Scientist: The surface our binder covers is a mostly helical patch, with basic and aromatic side chains and a neighbouring loop. It belongs to a MarR family winged helix-turn-helix transcriptional regulator from Eubacteriales.

The target sequence is MDRYARRLNELLVDVYDKINRMEEQTVYGGDNHIDLTIGELHMLETIAKKKDEGCSISFIAKDQRITLPSVTVAVNKLVKKGYVEKKRAAHDGRQVLVKLTRQGRKINAGHQYFHENMVRNFTKELDEHEKEVLFTSIDKLNQYLQRKIEAAESKSNDIKTGGKL

The starting minibinder is KKSEEELLEEIKTLNKQAAKLFKQIFDLEEDGDSEAAEELKEEFMDKMDEAAELFAELKAQQGNDDDGVNIDQLFYQTFLQLMDQV

Predicted starting complex, target first:
């Protein structure tokens, strides 16, 4: 068994788990938190990707990898809470798009800053060379994984387009 | 020589001050006043850096990582509640 590969795999799994646990402790802990779940905050992030253009329900469902009805329910809750609004598409008035309100953009900006600040804090003890090596190595991994995901999706789409019936 | 209670109260105060500055910076940028927003960013970063220093001091006084105070949780909840205010 490759000792390096085993040790690196164990580290990656542990880091992923700890990142998720940190987010849960940060968002859900304490007595004075906002009325938003982690899932709702991540939905604000997804909607923010389209800025003033707005997001379709389909885009959100694809990005979050959840069903269209689930997105609709979550969006409607966020509209009622005042973080999200619906609008009509400029060239197709029947299409409903979703965008952040000013308050939704403000909350999302604050949430994004806190994640960036946590990263800044845990990297403070790295020198500039260590930061560069870490970033470059993670970037190579991310690009490799992205290519593998895209290749798998292209094959899946070819099978579906090839007429399974 | 600050007590743990004094450190925590200073961290809470700095967190509230930083959150108010971040809200002001956000609002100025949204309104197109990028030059005015830039003037506030140095003060905002100074508050965040000072809070981080006090947090490191608080952790050193507690002796290990399992002392129970979760300053990151305190920052996040207080910060976003202030940001959520109209």

Colleague: Every structure and outcome here is computed, and none is measured. Each step mutates the binder and is compared with the incumbent, the best design so far.

Scientist: First come E30L, Q73M, Y76T and F79E. E30 forms a salt bridge with target R105, Q73 touches T26, and F79 covers G110. Y76 rests on the target's T26, H111 and F114, hydrogen-bonding to H111. Does predicted binding drop?

Colleague: Yes, sharply, and no reliable complex emerges. Losing a charge pair and aromatic rings together could explain it.

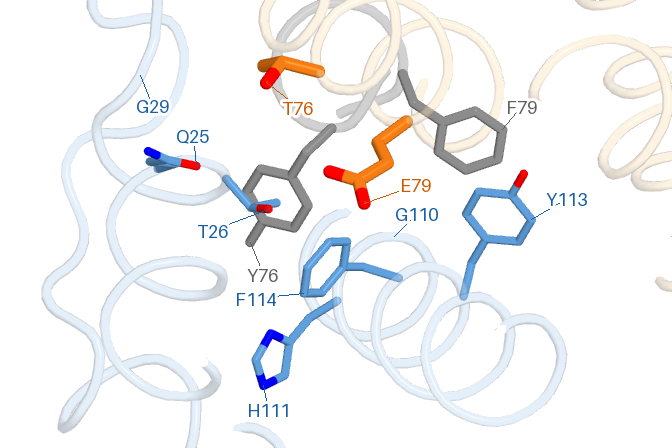
Y76T and F79E near target T26, G110 and H111, with old side chains gray, new ones orange and target residues blue. Throughout, dashed lines are the polar contacts of just the one model drawn; only those that persist from model to model count as bonds in the text.

Scientist: Next are F26A, F44P, M45L and Y76F. F26 lies against target R105, K106 and A109, F44 meets Y113, and M45 has no lasting partner. Is this a stronger predicted binder?

Colleague: No, far weaker, with no dependable placement. Alanine removes a broad contact surface, and proline may disrupt the binder's second helix.

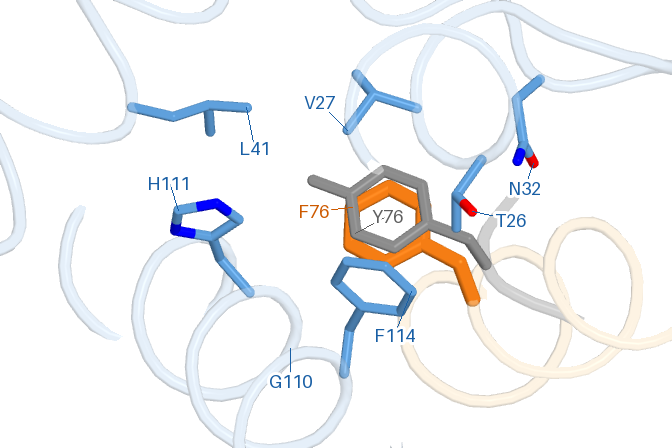
Y76F near target T26, H111 and F114.

Scientist: Take M48A, Y76F, Q77N and F79Y. M48 grazes target Y113, while Q77 hydrogen-bonds to the T26 backbone and touches N32. Is modelled binding tighter or looser?

Colleague: Neither; it is about the same. F76 still packs against target T26 and H111, N77 bonds to N32, and Y79 to the K106 backbone. The Y76 hydroxyl seems dispensable here, though other gains could mask a cost.

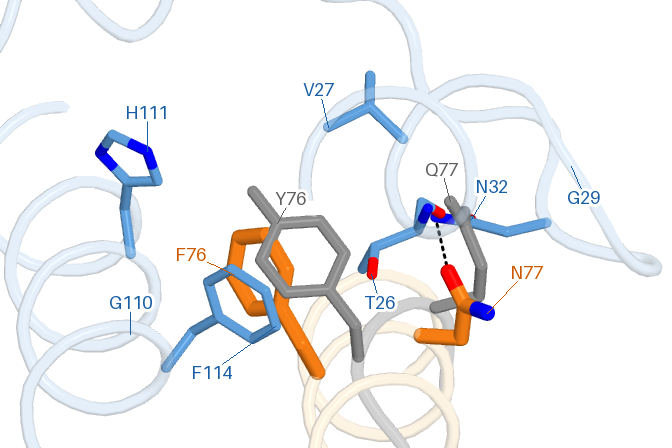
Y76F and Q77N near target T26, N32 and H111.

Scientist: What would you expect from Q73A, F79L, M83I and V86Q? M83 touches target K106 and I107, with a backbone hydrogen bond to Q103. V86 has no regular contact.

Colleague: Stronger predicted binding, making this the incumbent. A73 stays against target T26, L79 loses contact, I83 packs and backbone-bonds with K106, and Q86 brushes it. Binder M45 now meets target R120, and binder D49 pairs with K124. Better seating of the second helix may help, but no mutation earns individual credit.

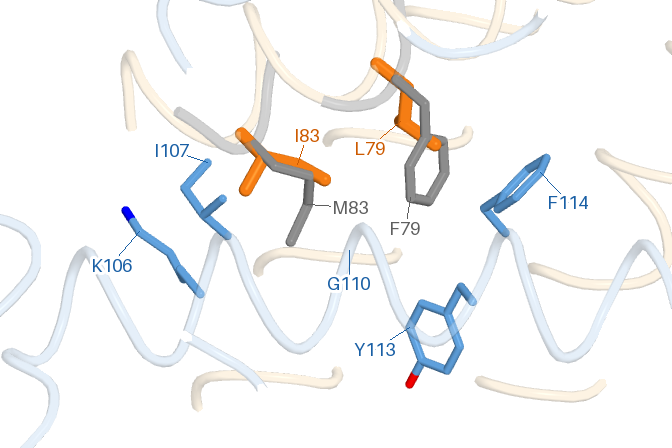
M83I and F79L near target K106, I107 and G110.

Scientist: Consider K41Y, Y76W, T78D and D84R. In the incumbent, K41 skims target Y113 and T78 hydrogen-bonds to N32. D84 nestles against the target's I34, Y83 and I107, bonding to Y83 and Q103. Does predicted binding fall?

Colleague: Yes, it falls. W76 reaches target L41 and G110, but Y41 and D78 lack steady partners, and R84 makes only glancing contact. Binder Q77 also loses backbone bonds to the target, so a depleted polar network may be responsible.

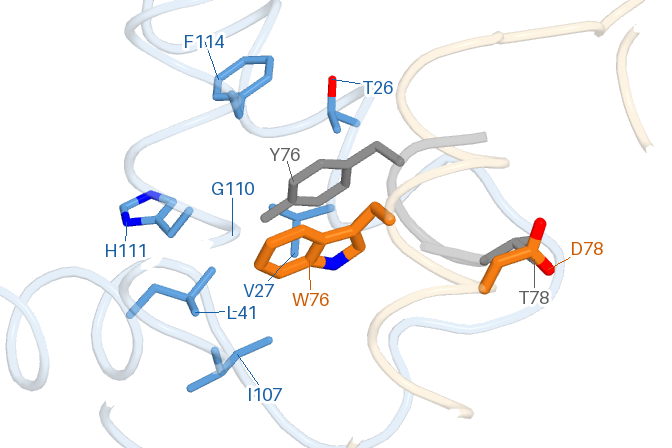
Y76W and T78D near target T26, L41 and H111.

Scientist: Now F26V, Y76W, Q77S and D84R. F26 currently covers target R102, R105 and K106, and Q77 bonds to the backbone of T26, V27, N32 and H33. Is the variant predicted to be stronger?

Colleague: No, much weaker, and the binder shifts. V26 touches only target K106 and A109, W76 again reaches L41, and S77 merely rests on N32. R84 pairs with target D35, which apparently cannot offset the lost packing and hydrogen bonds.

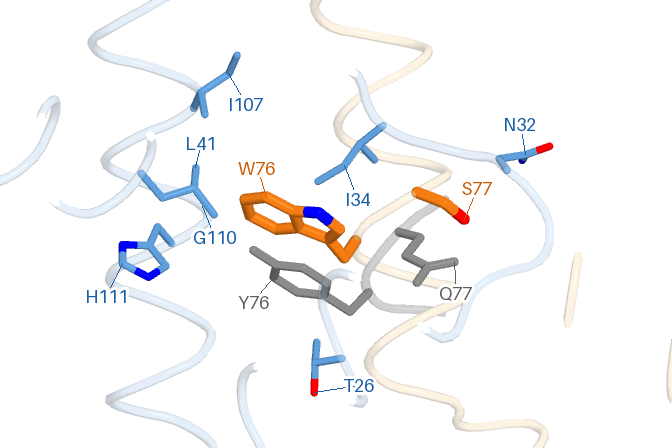
Y76W and Q77S near target T26, N32 and H111.

Scientist: Then D27E, Y76V, Q77T and T78S, where D27 pairs with target R102. Does the model favor tighter or looser binding?

Colleague: Much looser. E27 keeps the salt bridge, but V76 loses target H111, T77 only touches H33, and S78 lets go of N32. Valine probably fills too little space, and both it and threonine are beta-branched, which helices tend to dislike.

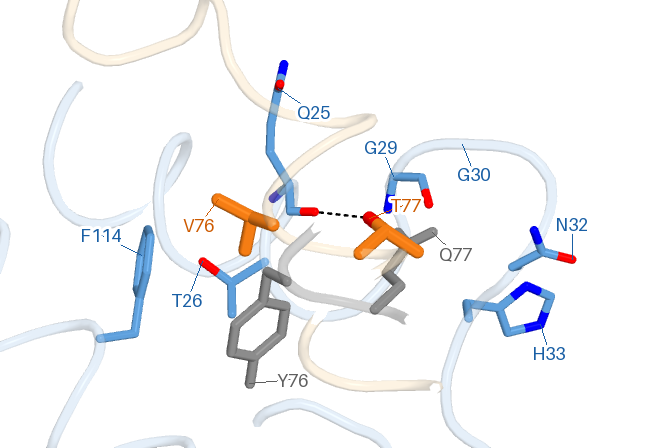
Q77T and Y76V near target T26, H33 and F114.

Scientist: F22 spans target K106, A109, G110 and Y113, while Q81 touches N32 and bonds to the H33 backbone. What should F22L, F26W, Y76D and Q81R do?

Colleague: Greatly weaken predicted binding, leaving no trustworthy arrangement. Aspartate puts a charge where a ring was packed, a plausible cost, though the other mutations may contribute.

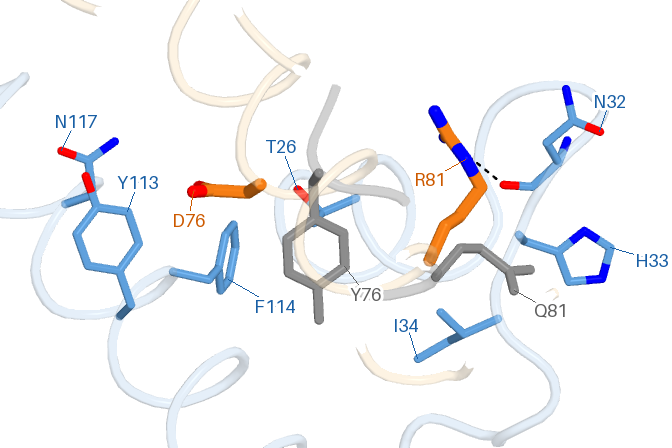
Y76D and Q81R near target N32, H33 and F114.

Scientist: Judge E30K, N70R, A73H and D84V. E30 now pairs with target R102 and R105, N70 brushes Q25, and A73 sits on T26. Does computed binding drop?

Colleague: Yes, steeply, and the placement is uncertain. Lysine would face positive arginines, and valine cannot reproduce aspartate's side-chain hydrogen bonds.

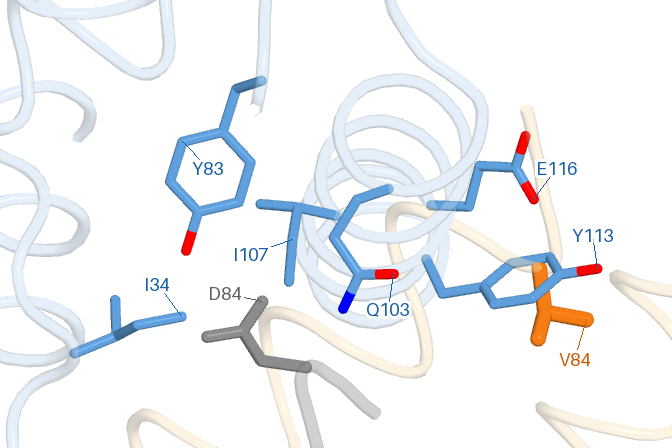
D84V laid onto the incumbent's pose, near target I34, Y83 and Q103.

Scientist: K41Y, A73Q, T78D and D84Q alter contacts with target Y113, T26, N32 and the Y83 region, respectively. Is this a stronger binder in the model?

Colleague: No, far weaker. Y41 loses contact, Q73 stays on target T26, and D78 hardly reaches N32. Q84 bonds to target D35 instead of Y83 and Q103, perhaps because it is too long. The second helix also loses target R120.

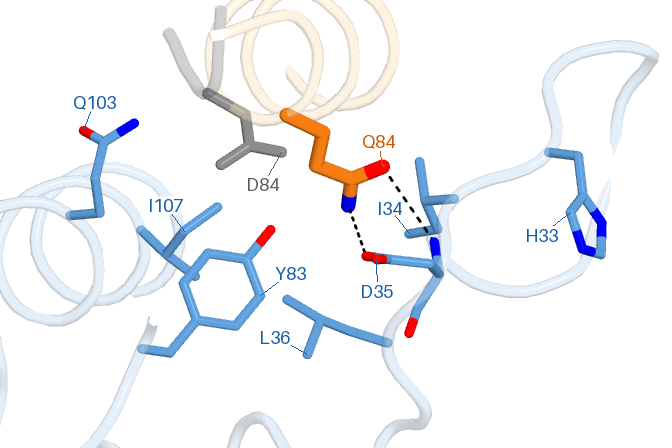
D84Q near target I34, D35, Y83 and Q103.

Scientist: How about F22L, L80Y, Q81F and D84N? L80 packs against target I34 and G110. Is predicted binding tighter or looser?

Colleague: Looser, with a shifted pose. L22 retains only target Y113, Y80 lies along N32 to I34, F81 just grazes N32, and N84 has no steady partner. The bulkier rings may displace the third helix from its polar contacts.

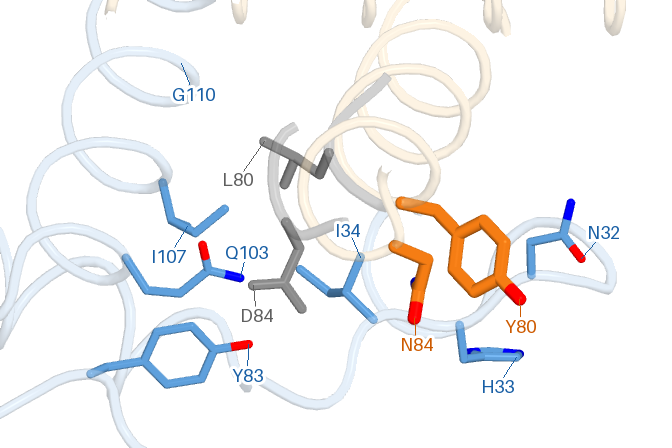
L80Y and D84N near target N32, I34 and Y83.

Scientist: D66 sits in a binder loop without a consistent partner. What do you expect from F26V, D66G, Q77S and L80T?

Colleague: Much weaker predicted binding. V26 keeps only target K106, G66 stays clear, S77 skims the loop, and T80 touches I34 and I107. Shrinking the hydrophobic side chains at 26 and 80 probably costs packing.

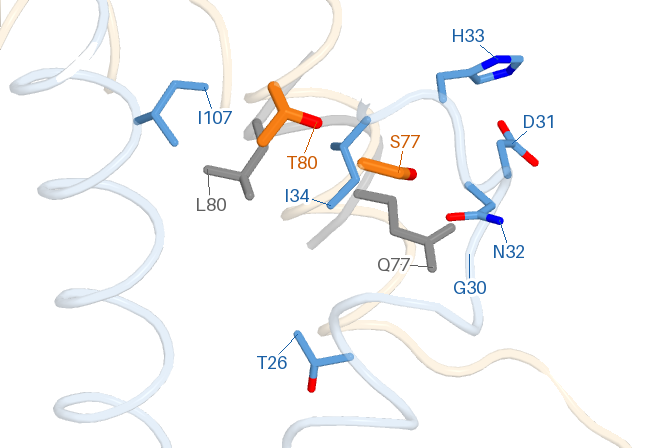
Q77S and L80T near target N32, I34 and I107.

Scientist: Next are E30M, K41Y, L80V and I83L, with I83 currently against target K106. Does modelled binding decline?

Colleague: Yes, heavily. M30 touches target R105 without a salt bridge, and V80 keeps only I34. Y41 brushes target Y113, while L83 stays on K106. The missing charge and shorter reach at 80 are likely costs.

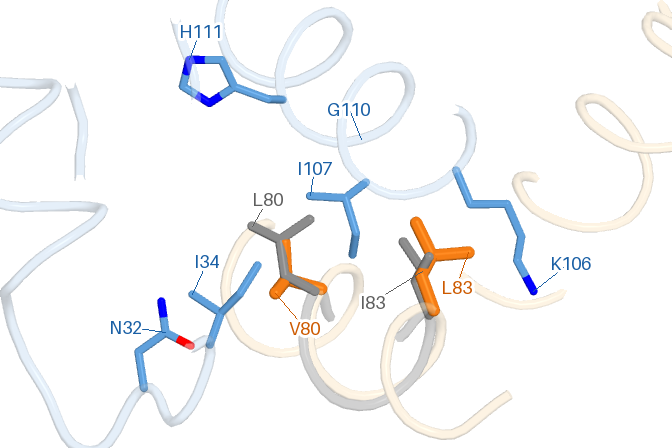
I83L and L80V near target I34, K106 and I107.

Scientist: Take A73Q, Y76W, T78D and D84Q, at positions facing target T26, H111, N32 and Y83. Is the result predicted to bind more strongly?

Colleague: No, more weakly. Q73 gains a bond to the target's Q25 backbone, and W76 reaches I34. However, D78 loses its partner, Q84 makes only faint contact, and binder Q77 loses backbone bonds. Those losses seem to outweigh the gains.

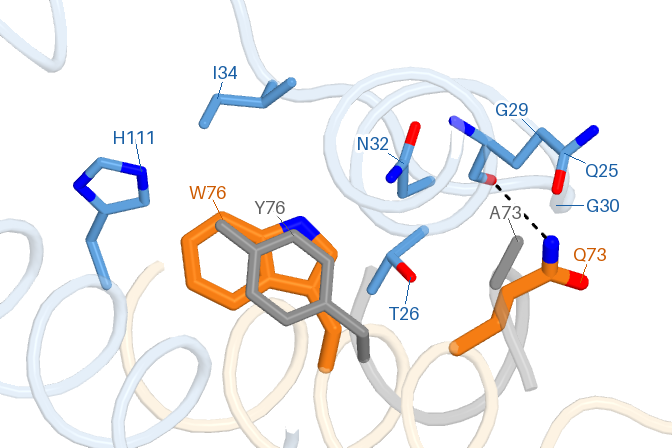
Y76W and A73Q near target Q25, T26 and I34.

Scientist: Now E30Q, K41V, V69F and Q77N. V69, in the binder's loop, lightly touches the target's D31. Tighter or looser, by prediction?

Colleague: Far looser, with no convincing pose. Glutamine keeps glutamate's shape but not its attraction to the target's arginines. That is a reasonable suspect, although it is not isolated.

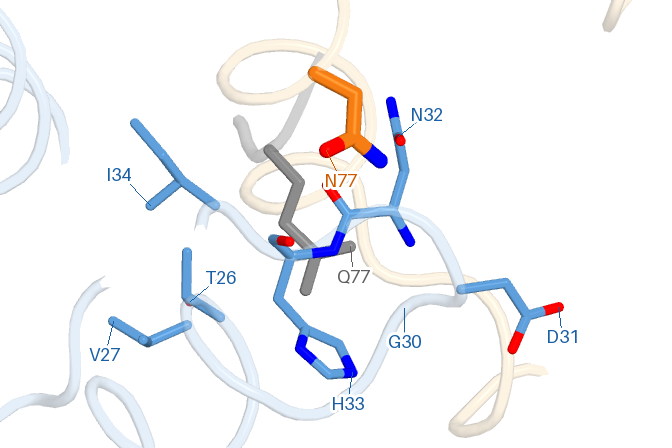
Q77N laid onto the incumbent's pose, near target T26, N32 and H33.

Scientist: K2 has no stable target contact. What would K2M, Q77N, T78N and D84K do?

Colleague: Weaken predicted binding. M2 and N78 lack steady partners, and N77 touches target T26 and H33 without hydrogen bonds. K84 pairs with target D35 and keeps the backbone bond to Q103, but this seems a poor exchange for aspartate's network.

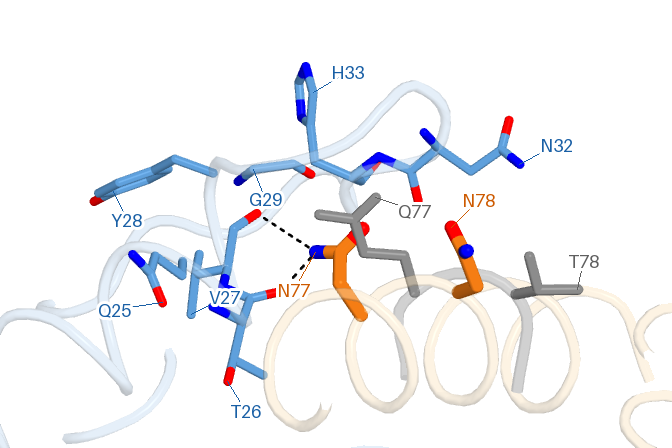
Q77N and T78N near target T26, N32 and H33.

Scientist: Consider Q62R, N64G, Y76W and Q77S. Q62 and N64 make no lasting contact. Y76 still meets target T26, V27, H111 and F114, and Q77 holds the backbone around the loop. Does predicted binding drop?

Colleague: No, it climbs greatly, giving a new incumbent. W76 now lies against target Y113, F114 and N117, and S77 bonds to the T26 and G29 backbone. Binder M48 gains target N117, and binder N70 bonds to Q25, although T78 loses its bond to N32.

Y76W and Q77S fared badly alongside F26V and D84R, so context matters. Retaining F26 and D84 may permit this fit. R62 and G64 still make no steady contact, but could help by reshaping the binder's loop.

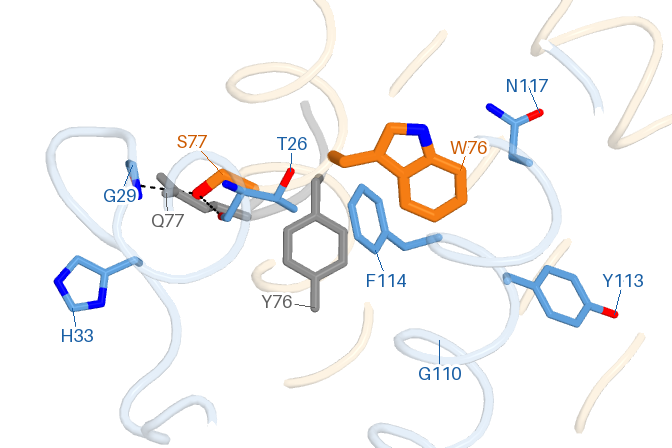
Q77S and Y76W near target T26, G29, Y113, F114 and N117.

Scientist: Which design is best overall?

Colleague: That one, with a confidently modelled interface and far stronger predicted binding than the start. It carries Q73A, F79L, M83I and V86Q, followed by Q62R, N64G, Y76W and Q77S.

Its sequence is KKSEEELLEEIKTLNKQAAKLFKQIFDLEEDGDSEAAEELKEEFMDKMDEAAELFAELKAQRGGDDDGVNIDALFWSTLLQLIDQQ

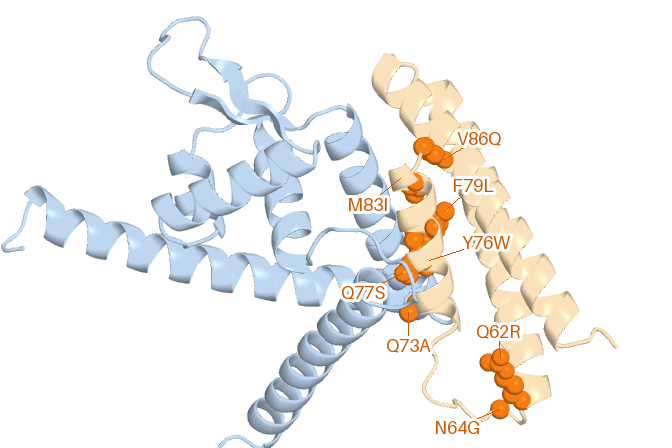
The final complex, with the target pale blue, the binder pale orange and side chains that differ from the start as orange spheres.

Scientist: What does this target want from a binder?

Colleague: The predictions favor aromatic packing flanked by acids. Binder F22 and F26 cover the target helix from R102 to Y113, and F44 and W76 meet Y113, with W76 extending to F114 and N117. Binder D27 and E30 face the target arginines at 102 and 105, while D49 pairs with R120 and K124.

On the third helix, they favor leucine at 80 and isoleucine at 83 for packing against the target's K106 to G110 stretch, and aspartate at 84 for bonding to target Y83 and Q103. Polar side chains at 77 and 81 hold the target loop's backbone, with serine at 77 succeeding only in the final combination.

They disfavor losing the ring at 76, replacing F22, F26, L80 or D84, and neutralizing or reversing E30. These mutations all came in groups, so each preference remains an inference.